# Editing a nanobody against a Bacteroidota dehydrogenase

Target, a dehydrogenase from Bacteroidota (possibly one domain of it): MFLMFGLSNDNTQSEIEQINSVLYDYIEGTANGEPDRLKRAFHKDFNLYFVKEDSLQVWSGKQYVANVKQGQKSNRIGKVLSIDYEGDAAVAKIEILMPARKRIYTDYLMLLKLNGNWKIIHKSFTFKNYPE

Starting nanobody, numbered sequentially along the chain: QVQLQESGGGLVQAGGSLRLSCVASGRIPSDTAFVWFRQAPGKERKFVAAILDGRTAWAESVKGRFTISRDNAKNTVHLQMNSLKPEDTAVYYCHSYLGGENTSYWGKGTQVTVSS

This is the structural model for those sequences.
Amino acid sequence: MFLMFGLSNDNTQSEIEQINSVLYDYIEGTANGEPDRLKRAFHKDFNLYFVKEDSLQVWSGKQYVANVKQGQKSNRIGKVLSIDYEGDAAVAKIEILMPARKRIYTDYLMLLKLNGNWKIIHKSFTFKNYPE
Amino acid sequence: QVQLQESGGGLVQAGGSLRLSCVASGRIPSDTAFVWFRQAPGKERKFVAAILDGRTAWAESVKGRFTISRDNAKNTVHLQMNSLKPEDTAVYYCHSYLGGENTSYWGKGTQVTVSS
């Protein structure tokens, strides 16, 4: 019999709320030029993965974060489409609109909970043009 | 099915102001982004401003002069345009993208003409 007293969420942020906070550090950090938020959201060994001309491309996560300039807004608007987690692992789907380029990006993010903190360790992404 | 209808365009002297409205009809998720584009004669449609959940973005050419806002109770998006310049002359379009349908919705546009 394994009943627990002192239920987990009464005094602490739920796992979904914690993950969502990290996702918005990414979303808003890139949109508003907030590199400290990106350093919180991404693990130091994070990288980005995508397909170009049917070949795997890998971009340095360190360089990706370093390219975000403090205070420089970009023309992007993002939202969380879904979060799924189990224990200390999670996956999230993000939609990023880039209206100036009329593009829609879809991000698939993987997160791990490391030393009590959720961190993005992987981003695979793709894009398409706005449908006419 | 979503329909977008712009209003508020017109003729105004340089330095003046206009307020555009975009009324959305149909079922629109509260997390839908709305975007204003503009198209000057002979040019492509260009991004002006966007809003989602109170978060905003804008083209550099309108920074500090244009403000986008949304009235969720009326499903209406506004573009307040101040300190207008002749370069702002264009047809202004309201746009939304609904990802579940993979569909763009465009209004018919409203003409803004700024005379010197």
């Amino acid at each position: 019999m394994f009943l627990m007293f002192g239920l987990s969420n009464d005094n602490t942020q739920s796992e979904i709320e914690q993950i969502n906070s990290v996702l918005y550090d990414y979303i808003e950090g890139t949109a508003n030029g907030e590199p400290d938020r990106l350093k919180r959201a991404f693990h130091k060994d994070f990288n980005l993965y995508f397909v170009k001309e049917d070949s795997l491309q890998v971009w340095s996560g360190k360089q990706y974060v370093a390219n975000v300039k403090q205070g420089q807004k970009s023309n992007r608007i993002g939202k969380v489409l879904s979060i799924d987690y189990e224990g200390d692992a999670a996956v999230a789907k993000i939609e990023i609109l880039m209206p100036a380029r009329k593009r829609i990006y879809t991000d698939y993010l993987m997160l791990l909970k490391l030393n009590g903190n959720w961190k993005i360790i992987h981003k695979s992404f793709t894009f398409k043009n706005y449908p006419e | 099915q979503v329909q977008l209808q712009e209003s508020g365009g017109g003729l105004v002297q340089a330095g003046g102001s206009l307020r555009l409205s975009c009324v959305a009809s149909g079922r629109i998720p509260s997390d839908t982004a709305f975007v204003w584009f503009r198209q000057a004669p002979g040019k492509e449609r260009k991004f002006v401003a966007a809003i989602l959940d109170g978060r905003t973005a804008w083209a550099e050419s309108v920074k500090g002069r244009f403000t986008i806002s949304r009235d969720n109770a009326k499903n209406t998006v506004h573009l307040q345009m101040n300190s207008l310049k002749p370069e702002d002359t264009a047809v202004y379009y309201c746009h939304s993208y609904l990802g579940g349908e993979n569909t763009s919705y465009w209004g018919k546009g409203t003409q803004v003409t700024v005379s010197s």

The structures and binding changes described here were all computed by a model, and none was measured.

## CDR2 and CDR3 against the target's strands

Round 1 applied L52->R/Y97->V to the starting design, which served as the reference. The binder's L52, in CDR2, had packed against target I77 and K79. Its Y97, in CDR3, had lain against target E95, I104 and P131 and hydrogen-bonded to K128. Predicted binding was greatly reduced, and the model could not place the variant reliably. Arginine may have been repelled by K79, and valine lacks tyrosine's reach, but the two effects could not be separated.

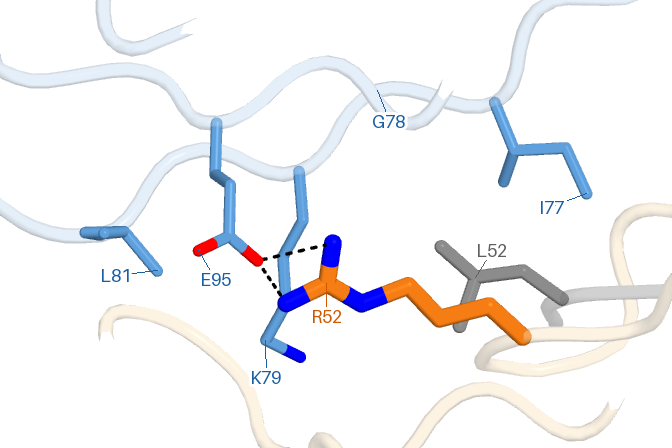
L52->R near target I77, K79 and E95, with the old side chain in gray, the new one in orange and target residues in blue. Dashes in these pictures mark polar contacts in a single prediction; the description keeps to bonds found in a majority of the models.

Round 2 tried L52->I, a change of shape in the side chain resting on target I77 and K79. Predicted affinity fell. Isoleucine kept both partners, while the binder's A50 gained contact with I77 and its A57 lost it. Branching closer to the backbone may have shifted the loop's fit.

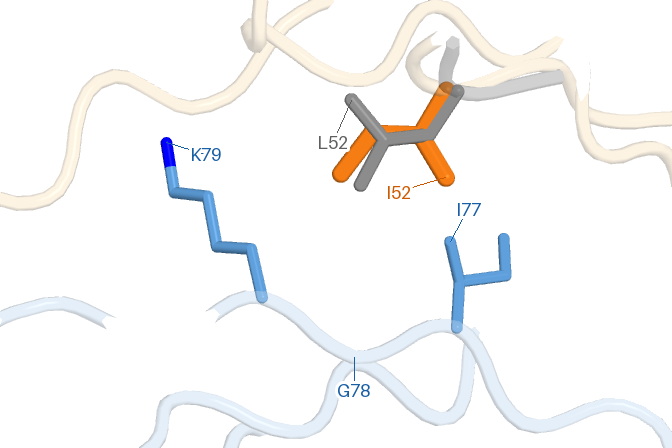
L52->I beside target I77, G78 and K79.

Round 3 combined R55->L/N102->F. In CDR2, R55 had touched target Y24 and E28 and hydrogen-bonded to the backbone of G78, while N102 in CDR3 had hydrogen-bonded to target K128. The pair came out far behind in the prediction, with no dependable binding geometry. Neither new side chain can make those hydrogen bonds, so either edit could have been responsible.

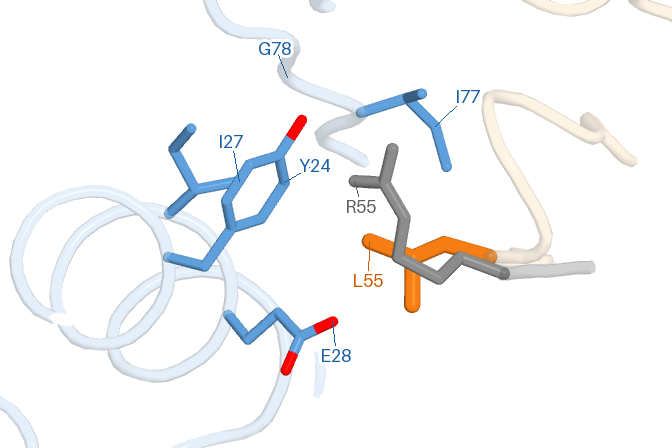
R55->L, overlaid on the reference pose, near target Y24, E28 and G78.

In round 4, R55->K/A57->M changed that same arginine and a CDR2 alanine that sat against target I77. This was predicted to weaken binding sharply. Lysine formed a salt bridge with target E28 but lost Y24 and G78, and methionine spread across target N75, R76 and I77. Binder D31 and W58 also stopped packing on target K79 and K73, respectively. Extra bulk may have displaced the loop, or lysine may have been a poor substitute for arginine's broad hydrogen-bonding head.

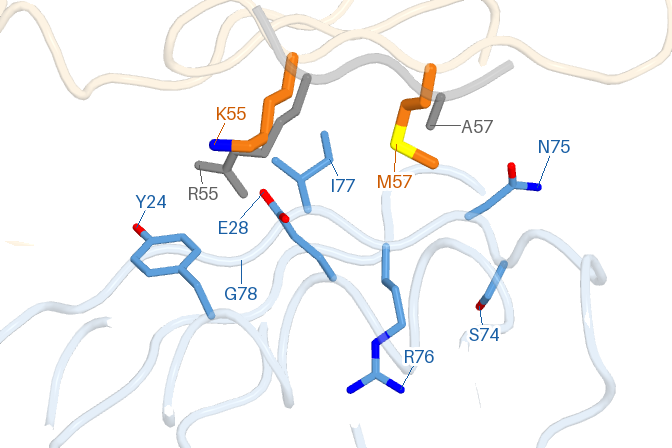
R55->K/A57->M with target Y24, E28 and N75 through G78.

Round 5 made Y97->K/S104->L in CDR3. The tyrosine had spanned target E95, I104, K128 and P131, and the serine had touched target P131 and hydrogen-bonded to its backbone. Predicted affinity dropped steeply. Lysine paired with E95 and retained I104, and leucine lay against target Y130 and P131, but both original hydrogen bonds disappeared. Target K79 also traded its salt bridge with binder D31 for one with D53. The new charge pairs apparently did not make up for the lost ring and polar contacts.

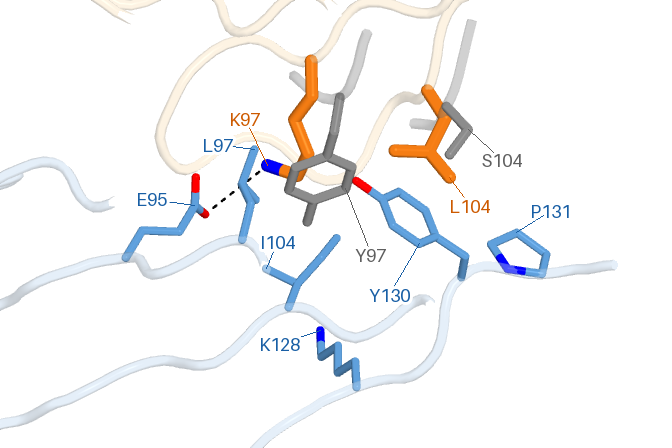
Y97->K/S104->L among target E95, I104, K128, Y130 and P131.

Round 6 was L52->E/R55->G, replacing the leucine on target I77 and K79 and the arginine that reached Y24, E28 and G78. The combination was computed to be highly unfavorable, and the complex was left uncertain. Glutamate put a charge near nonpolar I77, while glycine removed a whole side chain and may have loosened CDR2.

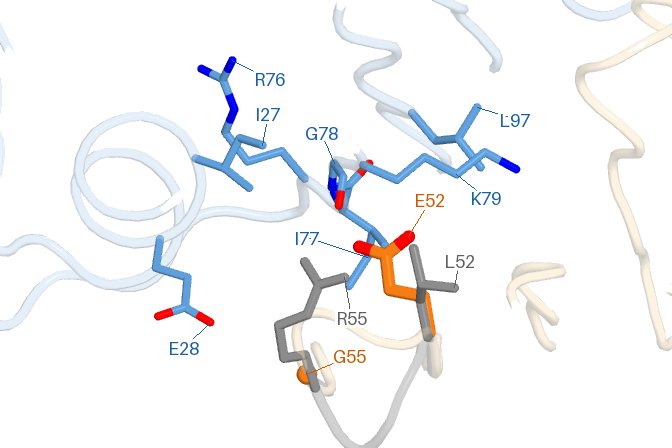
L52->E/R55->G, overlaid on the reference pose, near target E28, I77, G78 and K79.

## Around target K73, P99 and P131

Round 7 introduced V35->F/T56->L. The binder's V35 in CDR1 had packed against target P99, and its T56 in CDR2 had made a backbone hydrogen bond to target K73. Predicted binding was much reduced, and no convincing docked arrangement emerged. Phenylalanine may have been too large for the space, although an effect of leucine on the loop could not be excluded.

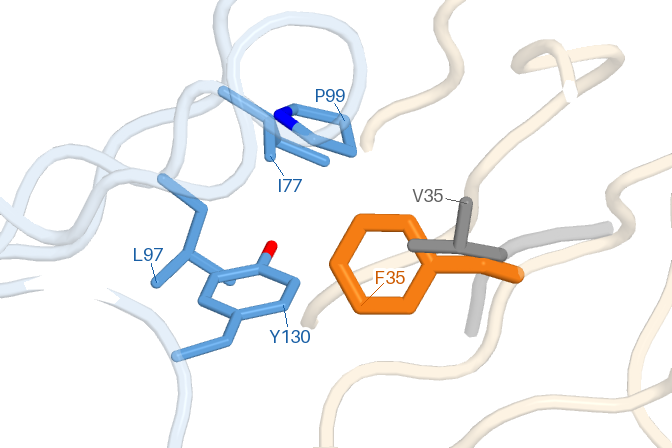
V35->F near target I77, L97, P99 and Y130.

Round 8 tested T103->D, at a CDR3 position that only grazed target P131. Predicted affinity fell a long way, and the model lost confidence in the pose. So faint a contact does not explain the result, though the aspartate might have altered the loop's conformation.

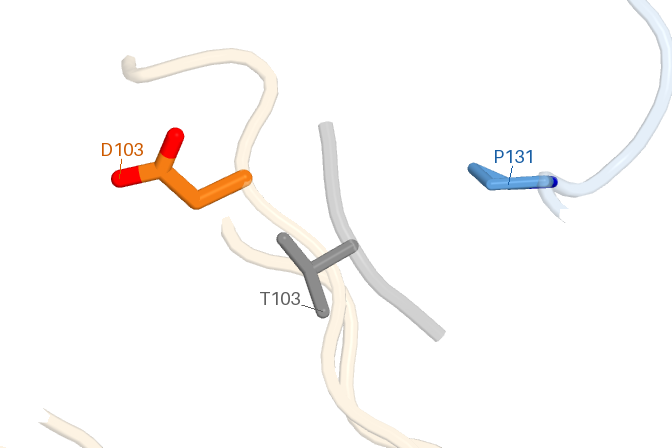
T103->D next to target P131.

Round 9 made the single edit Y97->H, at the ring that contacted target E95, I104, K128 and P131. It was predicted to weaken binding severely. Histidine hydrogen-bonded to E95 and touched target L97 and I104, but no longer reached K128 or P131. Binder S104 lost its hydrogen bond to P131, although framework residues F37, E44 and W106 picked up contacts. The smaller, more polar ring probably covered this patch less well.

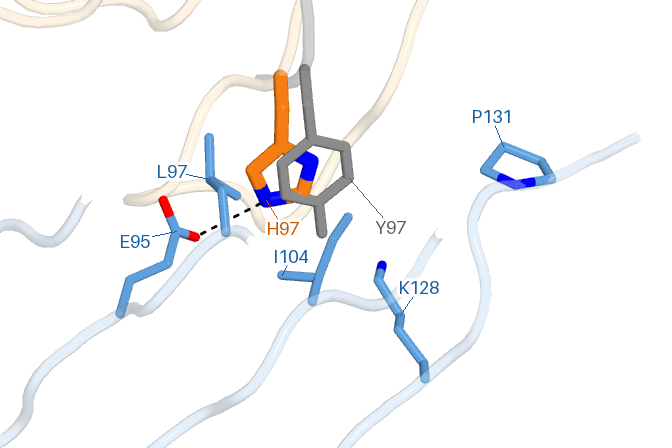
Y97->H among target E95, L97, I104, K128 and P131.

In round 10, W58->L replaced a CDR2 tryptophan that leaned on target K73. The variant came out behind in the prediction. Leucine lost K73 and merely brushed target N75. A broad aromatic face suits lysine's long carbon chain and positive tip, which likely explains the preference for tryptophan.

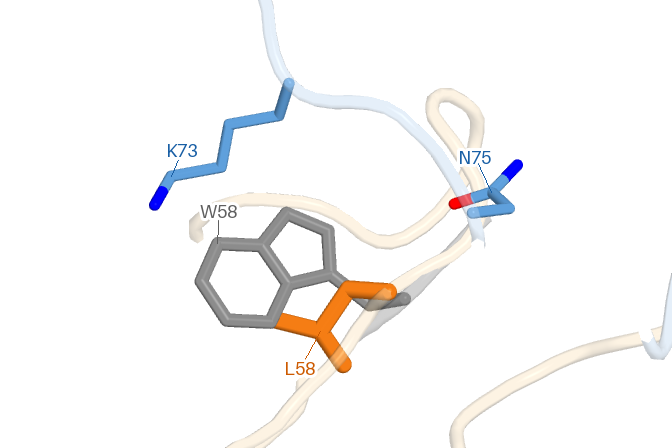
W58->L beside target K73 and N75.

## The surface around target I77 and E95

Round 11 paired A50->I/N102->E. The binder's A50, in CDR2, had scarcely reached target I77, and its N102 had hydrogen-bonded to target K128. Predicted binding was improved, and this variant became the reference. Isoleucine packed against target I77, L97 and P99, whereas glutamate made only slight contact with K128. Binder F37 and H95 gained interactions with target Y130, while V35 lost its contact with P99 and S104 its hydrogen bond to P131. Filling a hydrophobic gap is a plausible explanation, but neither edit was tested alone.

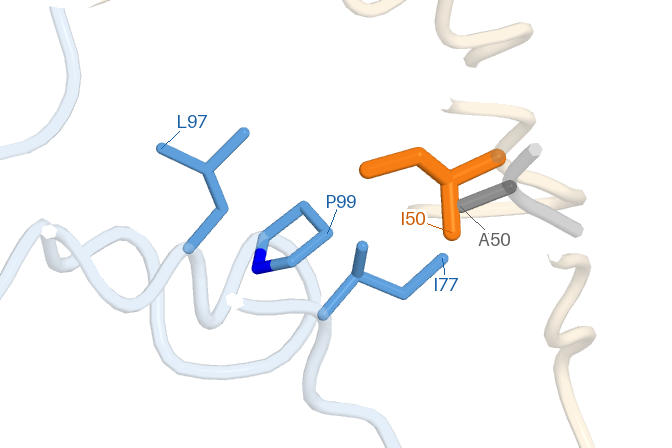
A50->I facing target I77, L97 and P99.

Round 12 added G99->Y in CDR3, where the glycine had made only marginal contact with target K79 and E95. Predicted affinity rose, so the edit was carried forward in a new reference. Tyrosine lay across target I77, G78, K79, E95 and L97 and hydrogen-bonded to the backbone of I77. Binder D53 gained a salt bridge with K79, and binder E102 settled against K128, though also near the like-charged E95. Binder I50 lost P99, and D31 lost its backbone hydrogen bond to K79. The ring probably paid for these costs by covering open surface while satisfying a backbone polar group.

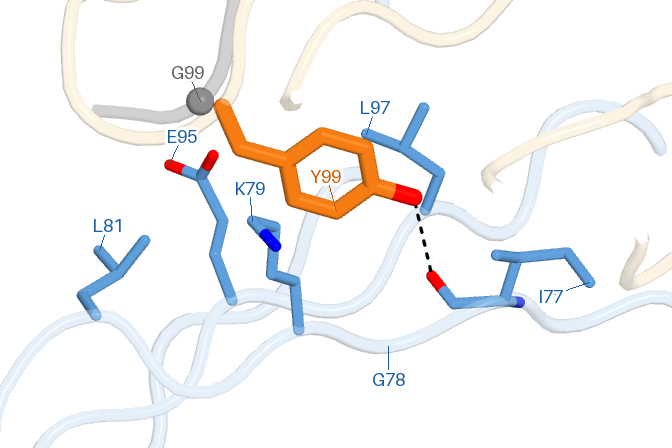
G99->Y over target I77, G78, K79, E95 and L97.

Round 13 tried L52->D, again at the leucine resting on target I77 and K79. This was computed to be strongly unfavorable, and the binder had no trustworthy placement. Aspartate might have paired with K79, but it offers little nonpolar surface for I77. Together with the isoleucine result, this suggested that both hydrophobicity and shape mattered here.

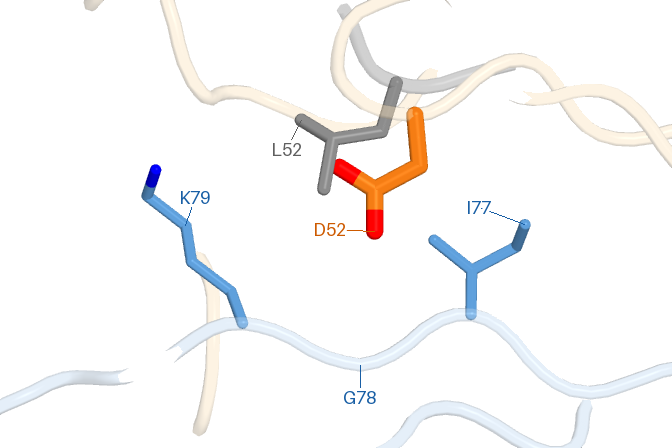
L52->D, overlaid on the reference pose, beside target I77, G78 and K79.

Round 14 changed both CDR3 tyrosines with Y97->W/Y99->H. In the reference, Y97 hydrogen-bonded to target E95 and packed on E95, L97, I104 and P131, while Y99 covered I77 through K79, E95 and L97. The variant finished well behind in the prediction. Tryptophan kept most of its partners but exchanged L97 for K128. Histidine contacted target L81 and E95, giving up the I77 backbone bond. Binder E44 and D53 lost their salt bridges to target K102 and K79, respectively. Uncovering L97 and the I77 strand may have been the cost, though neither edit could be singled out.

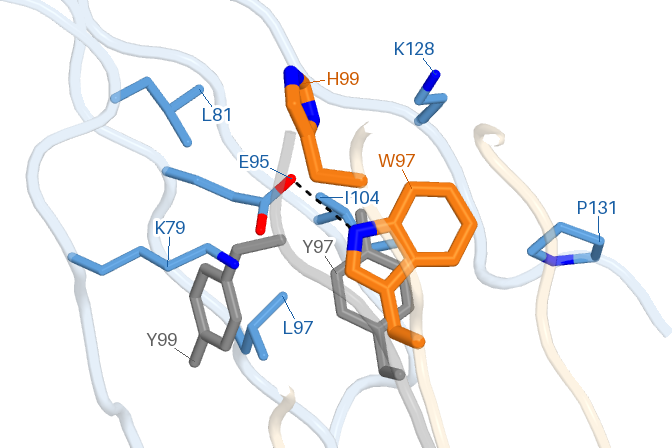
Y97->W/Y99->H among target K79, L81, E95, L97, I104 and P131.

Round 15 tested R55->K alone. By then the arginine formed a salt bridge with target E28, packed on I77 and hydrogen-bonded to the backbone of G78. Predicted binding was drastically reduced, with the pose left unresolved. Positive charge alone seemed insufficient, probably because arginine's wider head can engage E28 and G78 together, which lysine had not done in round 4.

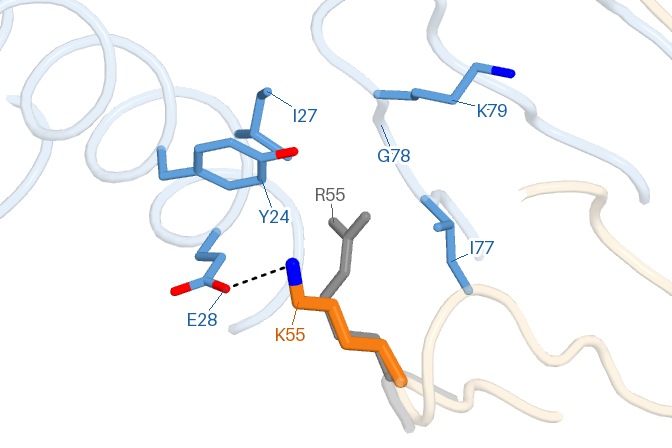
R55->K near target Y24, E28, I77 and G78.

## What this target wants from a binder

The best design was the round 12 variant, carrying A50->I/G99->Y/N102->E. Its predicted binding was greatly improved over the start, and its interface was modelled with confidence.

Final sequence: QVQLQESGGGLVQAGGSLRLSCVASGRIPSDTAFVWFRQAPGKERKFVAIILDGRTAWAESVKGRFTISRDNAKNTVHLQMNSLKPEDTAVYYCHSYLYGEETSYWGKGTQVTVSS

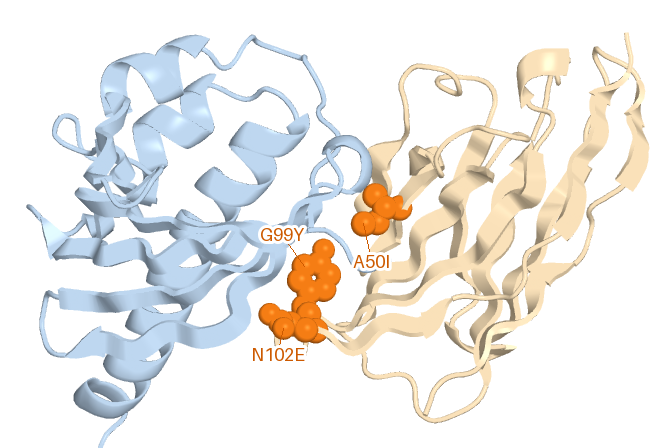
The final complex, with the target in pale blue, the binder in pale orange and side chains that differ from the start as orange spheres.

The predictions favor nonpolar and aromatic cover over target I77, K79 and L97, backed by hydrogen bonds to the exposed strand backbone. On the binder, that means leucine at 52, tyrosine at 99 and probably isoleucine at 50. They also favor arginine at 55 to link target E28 and G78, tyrosine at 97 to span E95, I104 and P131, and tryptophan at 58 against K73.

Around that core, the final model placed binder F37 and F47 on target P99. Binder E44, D53 and E102 formed salt bridges with target K102, K79 and K128, respectively, although their individual value was not established.

The predictions argue against charge at binder position 52, aspartate at 103, and even conservative swaps at 52, 55 and 97. The favorable rounds both enlarged a small residue that had hardly reached the target, while leaving those core side chains in place.